User: The target is a Gp49 family protein from Pseudomonadota, or possibly one domain of it, and the binder is a nanobody.

Target sequence: MNDQAIEQEIQDKQLTSPRLSPEHIDDMIIAGSYHVFPGTTVTVCCLTLRNGTKLVGTNYGAIDPKQHDWDRGKQEAYNEAREQVWQLEGYLLRQRLHEQQGNIRGGS

Starting nanobody: QVQLVESGGGLVQAGGSLRLSCAASGSSISNYLMGWYRQAPGKQREVVATSSRSGRPYYADSVKGRFTISRDNDKNTVDLQMNNLKPEDTADYYCRALSTSPKYPFETYWGQGTQVTVSS

Predicted starting complex, target first:
Amino acid sequence: MNDQAIEQEIQDKQLTSPRLSPEHIDDMIIAGSYHVFPGTTVTVCCLTLRNGTKLVGTNYGAIDPKQHDWDRGKQEAYNEAREQVWQLEGYLLRQRLHEQQGNIRGGS
Amino acid sequence: QVQLVESGGGLVQAGGSLRLSCAASGSSISNYLMGWYRQAPGKQREVVATSSRSGRPYYADSVKGRFTISRDNDKNTVDLQMNNLKPEDTADYYCRALSTSPKYPFETYWGQGTQVTVSS
Repeated sequence: MNDQAIEQEIQDKQLTSPRLSPEHIDDMIIAGSYHVFPGTTVTVCCLTLRNGTKLVGTNYGAIDPKQHDWDRGKQEAYNEAREQVWQLEGYLLRQRLHEQQGNIRGGS
Repeated sequence: QVQLVESGGGLVQAGGSLRLSCAASGSSISNYLMGWYRQAPGKQREVVATSSRSGRPYYADSVKGRFTISRDNDKNTVDLQMNNLKPEDTADYYCRALSTSPKYPFETYWGQGTQVTVSS
């Protein structure tokens, strides 16, 4: 594979690579559910990504159950799990860019 | 609130085709991850296909290449085209709307289901 083909592959990847955006993260999620442990305020969210990866977010809730906001507990557990998707996709993007730089520099 | 009504199920011979339709009301499906799930007798409900809000599809390995999910936000419908059907595809099929919004994460709505039977 010559330098011209390598350069075209980099341009194609850059043109067709998804940007890290809320829409991209949303596209990775294919399923999710919650569980609240009986007798507690602990909420667990489990996400399934399109490649089968499972991610878990948690919220321990209020110490006093009378003060616990169950909707907020679900939201916080979800946000913790969703933040992990951002971190994983961010790592993959950085790795892809690193490999592109290696391909360019590896020819020199 | 979203109400979902499935249609298009029935009896079909192996190798045949069916098209399932899910009509939504009460809210726009543009706000939801839409999906088709199925449950065979004695088995757990499993994902068949999903369509993200942007329309990006996902397929379970067992149906990839044979089934196609499509959404129509204007008609508020999600369809599942099922080709080259096999007896293993026999199940009740359910439409699902799943919220991915930060305010209502994974708020879920299900249809009542439509039966698909694939005979040898």

Where do they meet?

Reply: The target offers strand residues Ile30 to Tyr34, Cys45 and Leu47, helix residues including Asp27, Gln75 and Tyr78, and loop residues Ile29 and Arg50. Numbering is sequential along each chain, with no antibody scheme. Every structure and binding outcome here is computed, not measured. Mutations are always in the nanobody, and each candidate is compared with the reference, the best design so far.

User: Tyr58Asn, Lys103Thr and Phe106Leu: keep or toss?

Reply: Either; predicted binding is about the same, so the start remains the reference. Asn58 loses target Ile30, while Thr103 retains the backbone hydrogen bond to target Gln75. Leu106 trades target Ile29, Ala31 and Cys45 for Ser33, still touching Gly32, Tyr34, Leu47 and Tyr78.

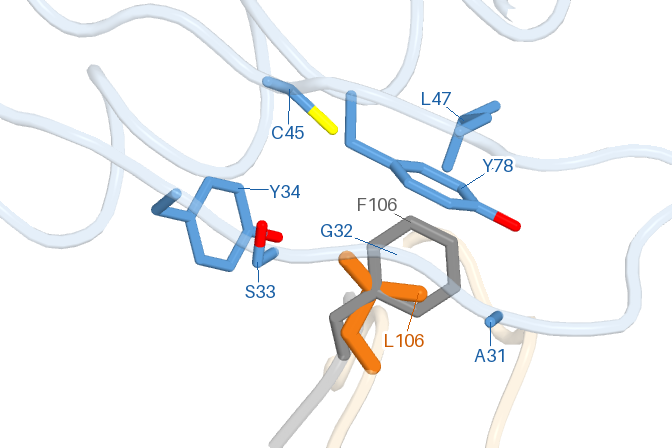
Phe106Leu (old side chain gray, new orange) is shown with target residues in blue, including Tyr34, Leu47 and Tyr78. These views use one predicted model apiece and draw its polar contacts as dashes; the discussion ignores those that don't recur across predictions.

User: Should I expect Leu33Ile and Lys103Arg to leave binding intact, or change it?

Reply: Expect a change for the worse. Leu33 rests against target Ile30, and isoleucine's branching may fit less well, but the complex is too uncertain to tell.

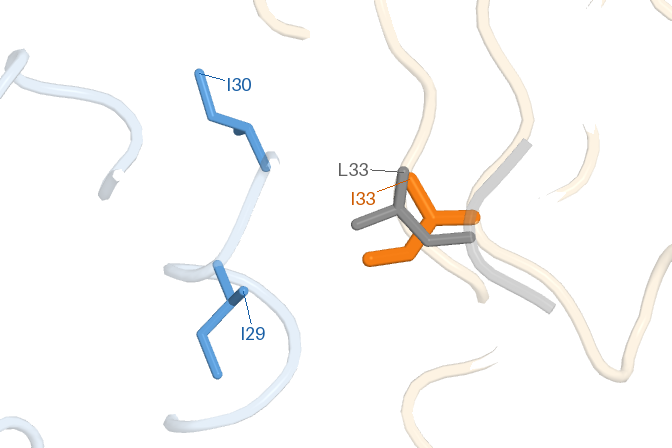
Leu33Ile is shown with target Ile29 and Ile30.

User: Do Arg56Leu and Tyr58Phe undermine the reference?

Reply: No, predicted binding keeps pace, and the reference stays. Leu56 still lies against target Asp27 and Arg50, without putting a positive charge beside the latter. Phe58 preserves contact with target Ile30 and Arg50, so the hydroxyl seems dispensable.

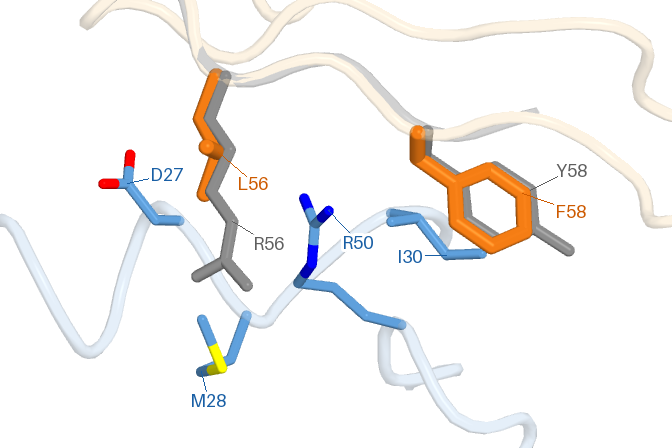
Arg56Leu and Tyr58Phe are shown with target Asp27, Ile30 and Arg50.

User: Keep or toss Arg53Lys, Ser54Ala and Phe106Tyr?

Reply: Toss; predicted binding worsens, with no reliable pose. Arg53 forms a salt bridge with target Asp26, which lysine might preserve, but alanine cannot reproduce Ser54's hydrogen bond to target Asp27. Tyr106 also brings a hydroxyl to a largely hydrophobic patch.

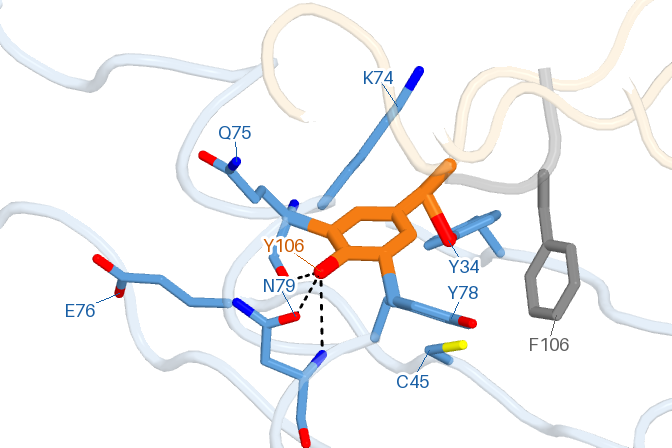
Phe106Tyr is shown with target Tyr34, Cys45 and Tyr78.

User: Would Thr50Tyr, Ser54Thr and Tyr58Phe change binding?

Reply: Yes, for the worse, in a prediction that leaves the pose unsettled. Phe58 is tolerated earlier, so suspicion falls on added bulk at Thr50, which grazes target Ile30, or at Ser54.

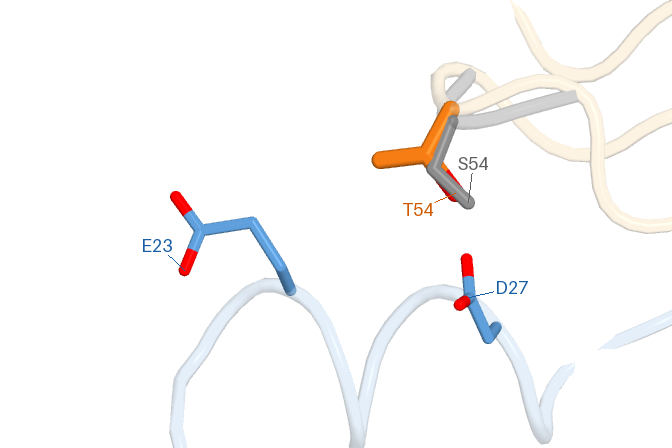
Ser54Thr is laid onto the reference pose beside target Glu23 and Asp27.

User: Do Pro105Leu and Phe106Arg undermine the reference?

Reply: Yes, predicted binding is far worse, with no dependable placement. Pro105 nestles against target Tyr34, Gln75 and Tyr78, its backbone hydrogen-bonding to Tyr34. Losing its rigidity or burying a charge next door could each be costly.

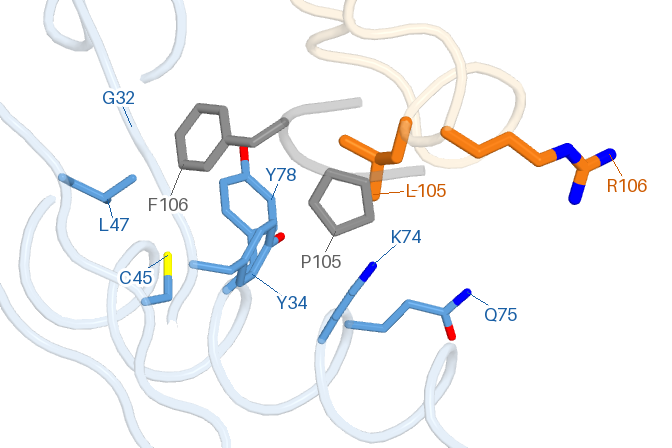
Pro105Leu and Phe106Arg are laid onto the reference pose near target Tyr34, Leu47 and Tyr78.

User: Pro57Tyr, Ser101Ile and Pro105Lys: keep or toss?

Reply: Toss; modelled binding falls sharply and the pose is uncertain. Ser101 has no consistent contact, but the prolines make backbone hydrogen bonds to target Arg50 and Tyr34, respectively. Replacing them may loosen both loops.

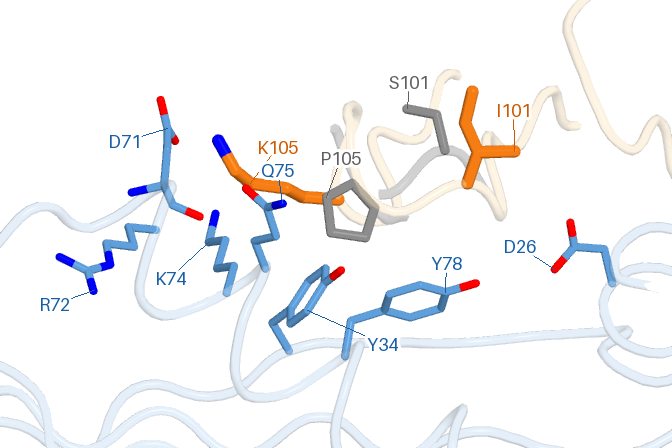
Ser101Ile and Pro105Lys are shown with target Asp26, Tyr34, Gln75 and Tyr78.

User: Should binding stay intact with Ser52Val, Tyr58Trp and Lys103His?

Reply: No, expect it to be much worse, with no trustworthy pose. Valine lacks the hydroxyl with which Ser52 can hydrogen-bond to target Asp27, and tryptophan may crowd target Ile30 and Arg50.

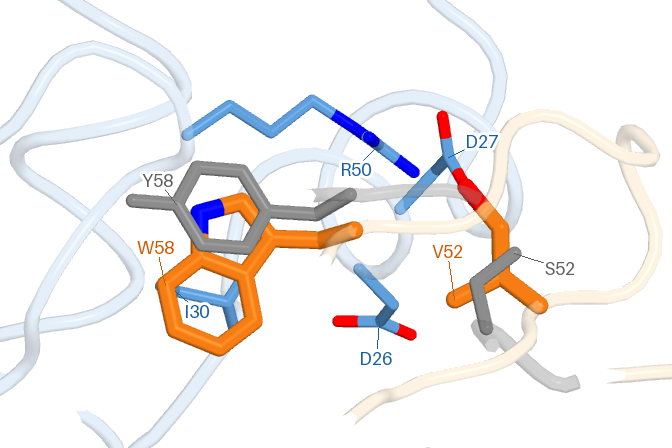
Ser52Val and Tyr58Trp are shown with target Asp27, Ile30 and Arg50.

User: Do Tyr58Phe, Lys103Arg and Phe106Leu undermine the reference?

Reply: No, they build on it: predicted binding is far better, and this becomes the reference. Phe58 holds target Ile30 and Arg50, Arg103 keeps the backbone bond to target Gln75, and Leu106 sits as in the first candidate. Nanobody Thr100 loses its hydrogen bond to target Asp26. The first candidate differs only at 58 and 103, suggesting that the ring, the arginine or both matter, though contacts alone don't explain so large a gain.

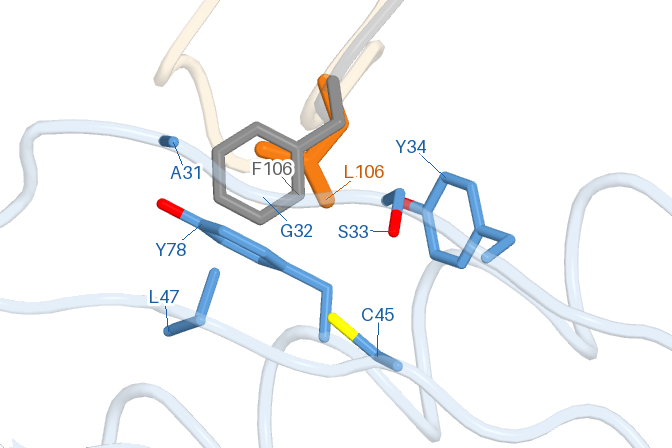
Phe106Leu is shown with target Gly32, Ser33, Tyr34, Leu47 and Tyr78.

User: Keep or toss Leu33Tyr, Leu98Arg and Leu106Met?

Reply: Toss; predicted binding is far worse, without a convincing pose. All three leucines lie against the target strand, Leu98 at Ala31, where extra bulk or charge may fit poorly.

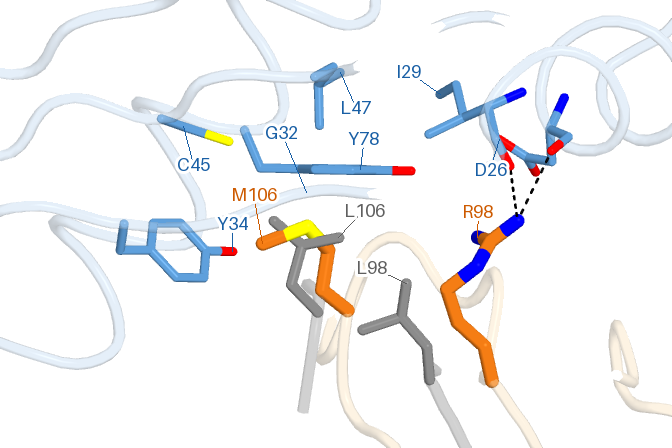
Leu98Arg and Leu106Met are shown with target Asp26, Ile29, Tyr34 and Tyr78.

User: Should I expect Thr100Ser and Leu106Asp to change binding?

Reply: Yes, much for the worse, and the predicted pose is unreliable. Thr100 now has no lasting contact, so the likelier cause is aspartate's charge against target Leu47 and Tyr78.

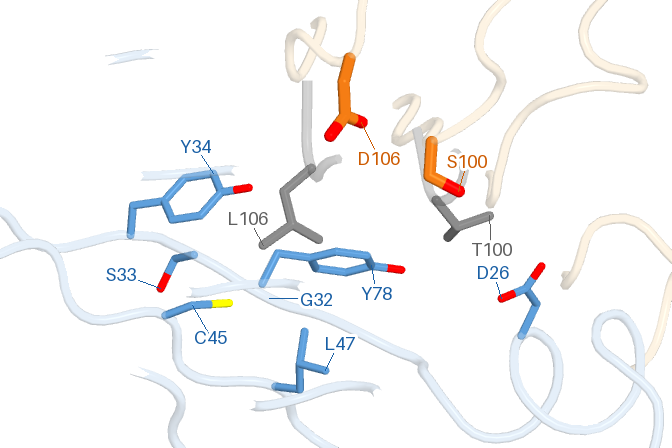
Thr100Ser and Leu106Asp are laid onto the reference pose near target Asp26, Leu47 and Tyr78.

User: Do Leu33Phe and Leu98His undermine the reference?

Reply: Yes, heavily, in a prediction with no clear pose. Rigid rings may not settle against target Ile30 and Ala31 as the leucines do.

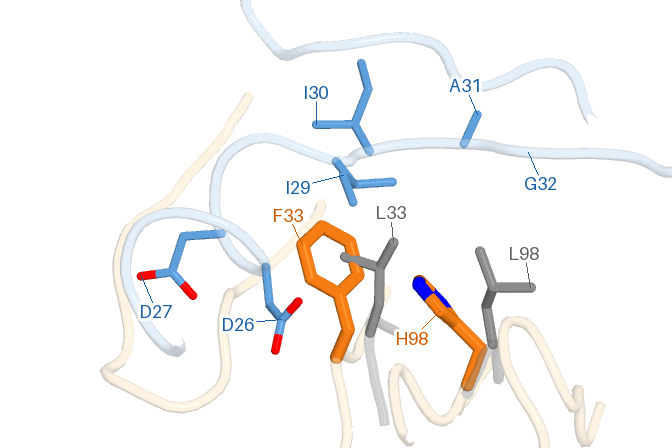
Leu33Phe and Leu98His are shown with target Ile30 and Ala31.

User: Phe58Leu and Leu106Trp: keep or toss?

Reply: Toss; predicted binding drops steeply and placement is doubtful. Leu58 gives up the flat ring against target Ile30 and Arg50, while tryptophan may overfill a spot that accepts phenylalanine or leucine.

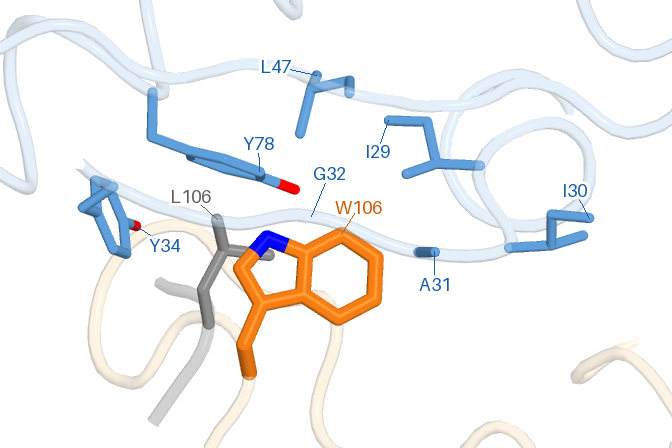
Leu106Trp is shown with target Tyr34, Leu47 and Tyr78.

User: Would Ser52Asn, Arg96Tyr and Leu98Ile leave binding intact?

Reply: No, predicted binding is far worse. Asn52 still hydrogen-bonds to target Asp27, and Arg56 gains a salt bridge there, but Ser54 loses target Asp27 and Glu23. Tyr96 forfeits arginine's hydrogen bond to the target Gly32 backbone, and Ile98 only brushes target Ala31. The lost hydrogen bonds may outweigh the new bridge.

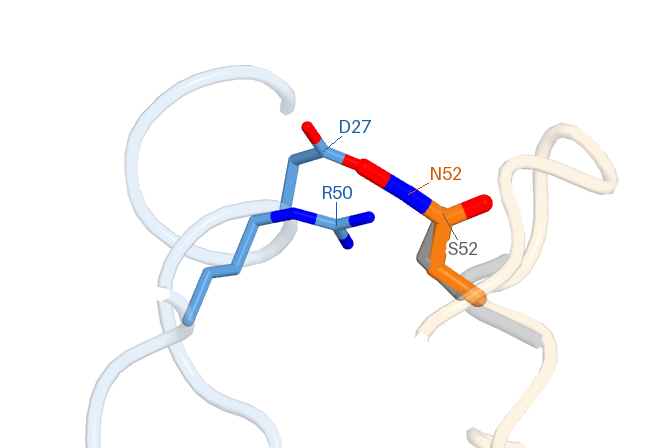
Ser52Asn is shown with target Asp27 and Arg50.

User: Do Leu33Ile, Arg53Gln and Leu106Pro undermine the reference?

Reply: Yes, predicted binding is much worse, with the pose unresolved. Glutamine cannot replace Arg53's salt bridge to target Asp26, and proline may distort the loop near target Tyr34. Ile33 also appears in an earlier setback.

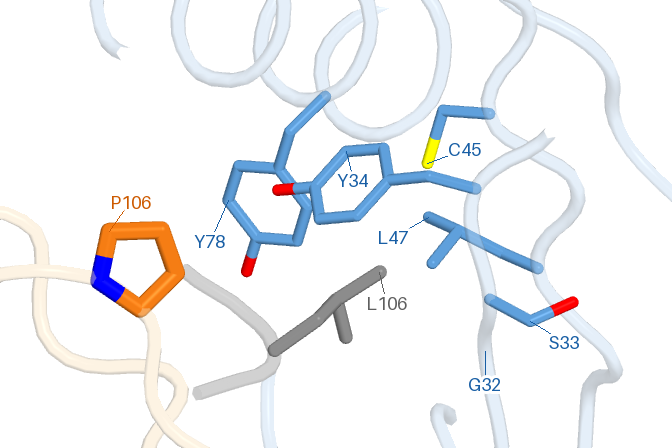
Leu106Pro is laid onto the reference pose beside target Tyr34, Leu47 and Tyr78.

User: Keep or toss Arg56Leu and Leu98Ile?

Reply: Keep; predicted binding improves, making this the reference. Leu56 stays against target Asp27 and Arg50 without the like charge, while Ile98 leaves target Ala31 and merely skims Ile30. Reduced repulsion is plausible, but Leu56 brings no clear gain earlier alongside Phe58, so neither mutation earns sole credit.

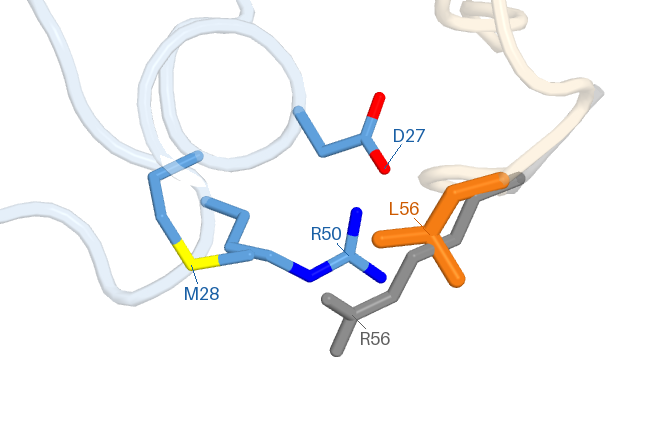
Arg56Leu is shown with target Asp27, Met28 and Arg50.

User: Should I expect Phe58Leu, Tyr104Pro and Pro105Arg to change binding?

Reply: Yes, greatly for the worse, with no credible predicted pose. Tyr104 hardly reaches target Asp71, but shifting the proline could reshape the loop at target Gln75 and Tyr78. Position 58 also loses its ring.

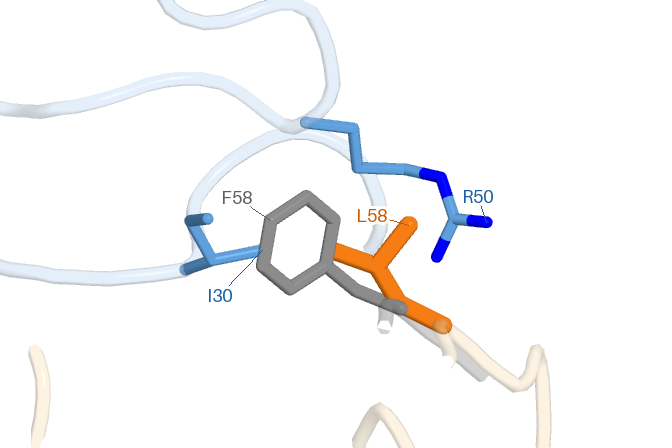
Phe58Leu is shown with target Ile30 and Arg50.

User: Do Leu33Gly and Arg103Tyr undermine the reference?

Reply: Yes, modelled binding is far worse. Gly33 loses target Ile30, whereas Tyr103 retains the backbone bond to target Gln75. That points to lost hydrophobic contact, though arginine's side chain may matter too.

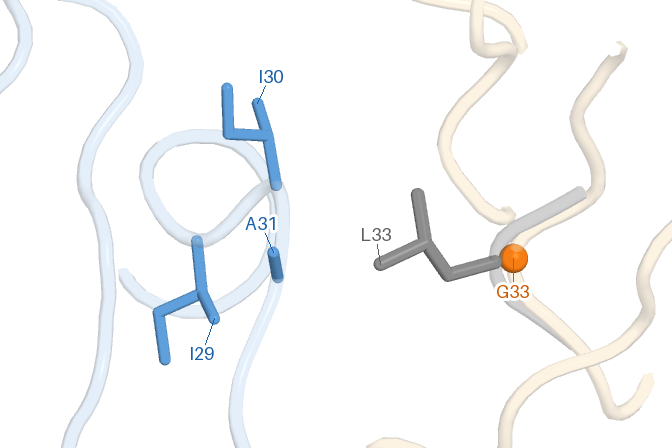
Leu33Gly is shown with target Ile29, Ile30 and Ala31.

User: Leu33Ala, Leu56Arg and Arg103Tyr: keep or toss?

Reply: Toss; predicted binding is far worse. Alanine also falls short of target Ile30, and Arg56 restores the like charge beside target Arg50. Tyr103 again keeps its backbone bond, but its effect remains inseparable from the others.

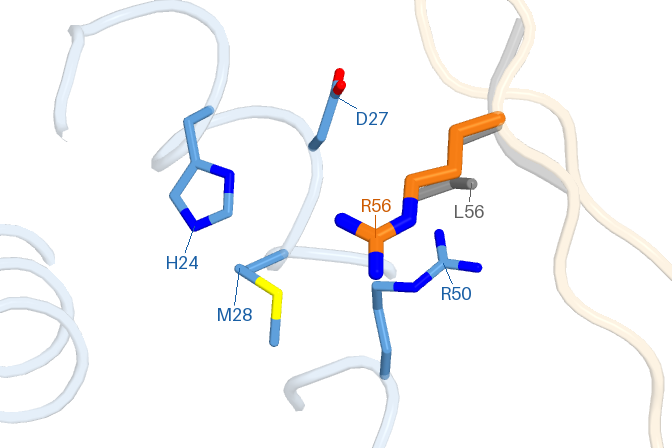
Leu56Arg is shown with target Asp27, Met28 and Arg50.

User: Which design comes out best?

Reply: The one carrying Arg56Leu, Tyr58Phe, Leu98Ile, Lys103Arg and Phe106Leu. Its predicted binding is far better than the start's, with moderate confidence in the interface.

Final nanobody: QVQLVESGGGLVQAGGSLRLSCAASGSSISNYLMGWYRQAPGKQREVVATSSRSGLPFYADSVKGRFTISRDNDKNTVDLQMNNLKPEDTADYYCRAISTSPRYPLETYWGQGTQVTVSS

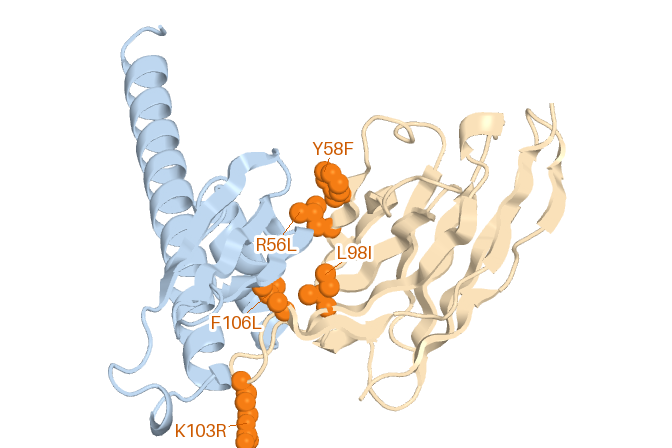
The final complex shows the target in pale blue and the nanobody in pale orange, with changed side chains as orange spheres.

User: What does this target want from a binder?

Reply: The predictions favor hydrophobic contact along its strand, supported by hydrogen bonds. In CDR3, that means Pro105 against target Gln75 and Tyr78, Leu106 against target Tyr34, Leu47 and Tyr78, and Arg103, whose backbone bonds to target Gln75. Target Ile30 is best served by Leu33 in CDR1 and Phe58 in CDR2. The favored CDR2 also presents small hydroxyl side chains, Ser52 and Ser54, to target Asp27, and uncharged Leu56 and the Pro57 backbone to target Arg50.

The predictions disfavor candidates that resize Leu33, replace the serines or prolines, or put charge or very large rings at 106. Since mutations always come in groups, these preferences for individual positions remain inferences.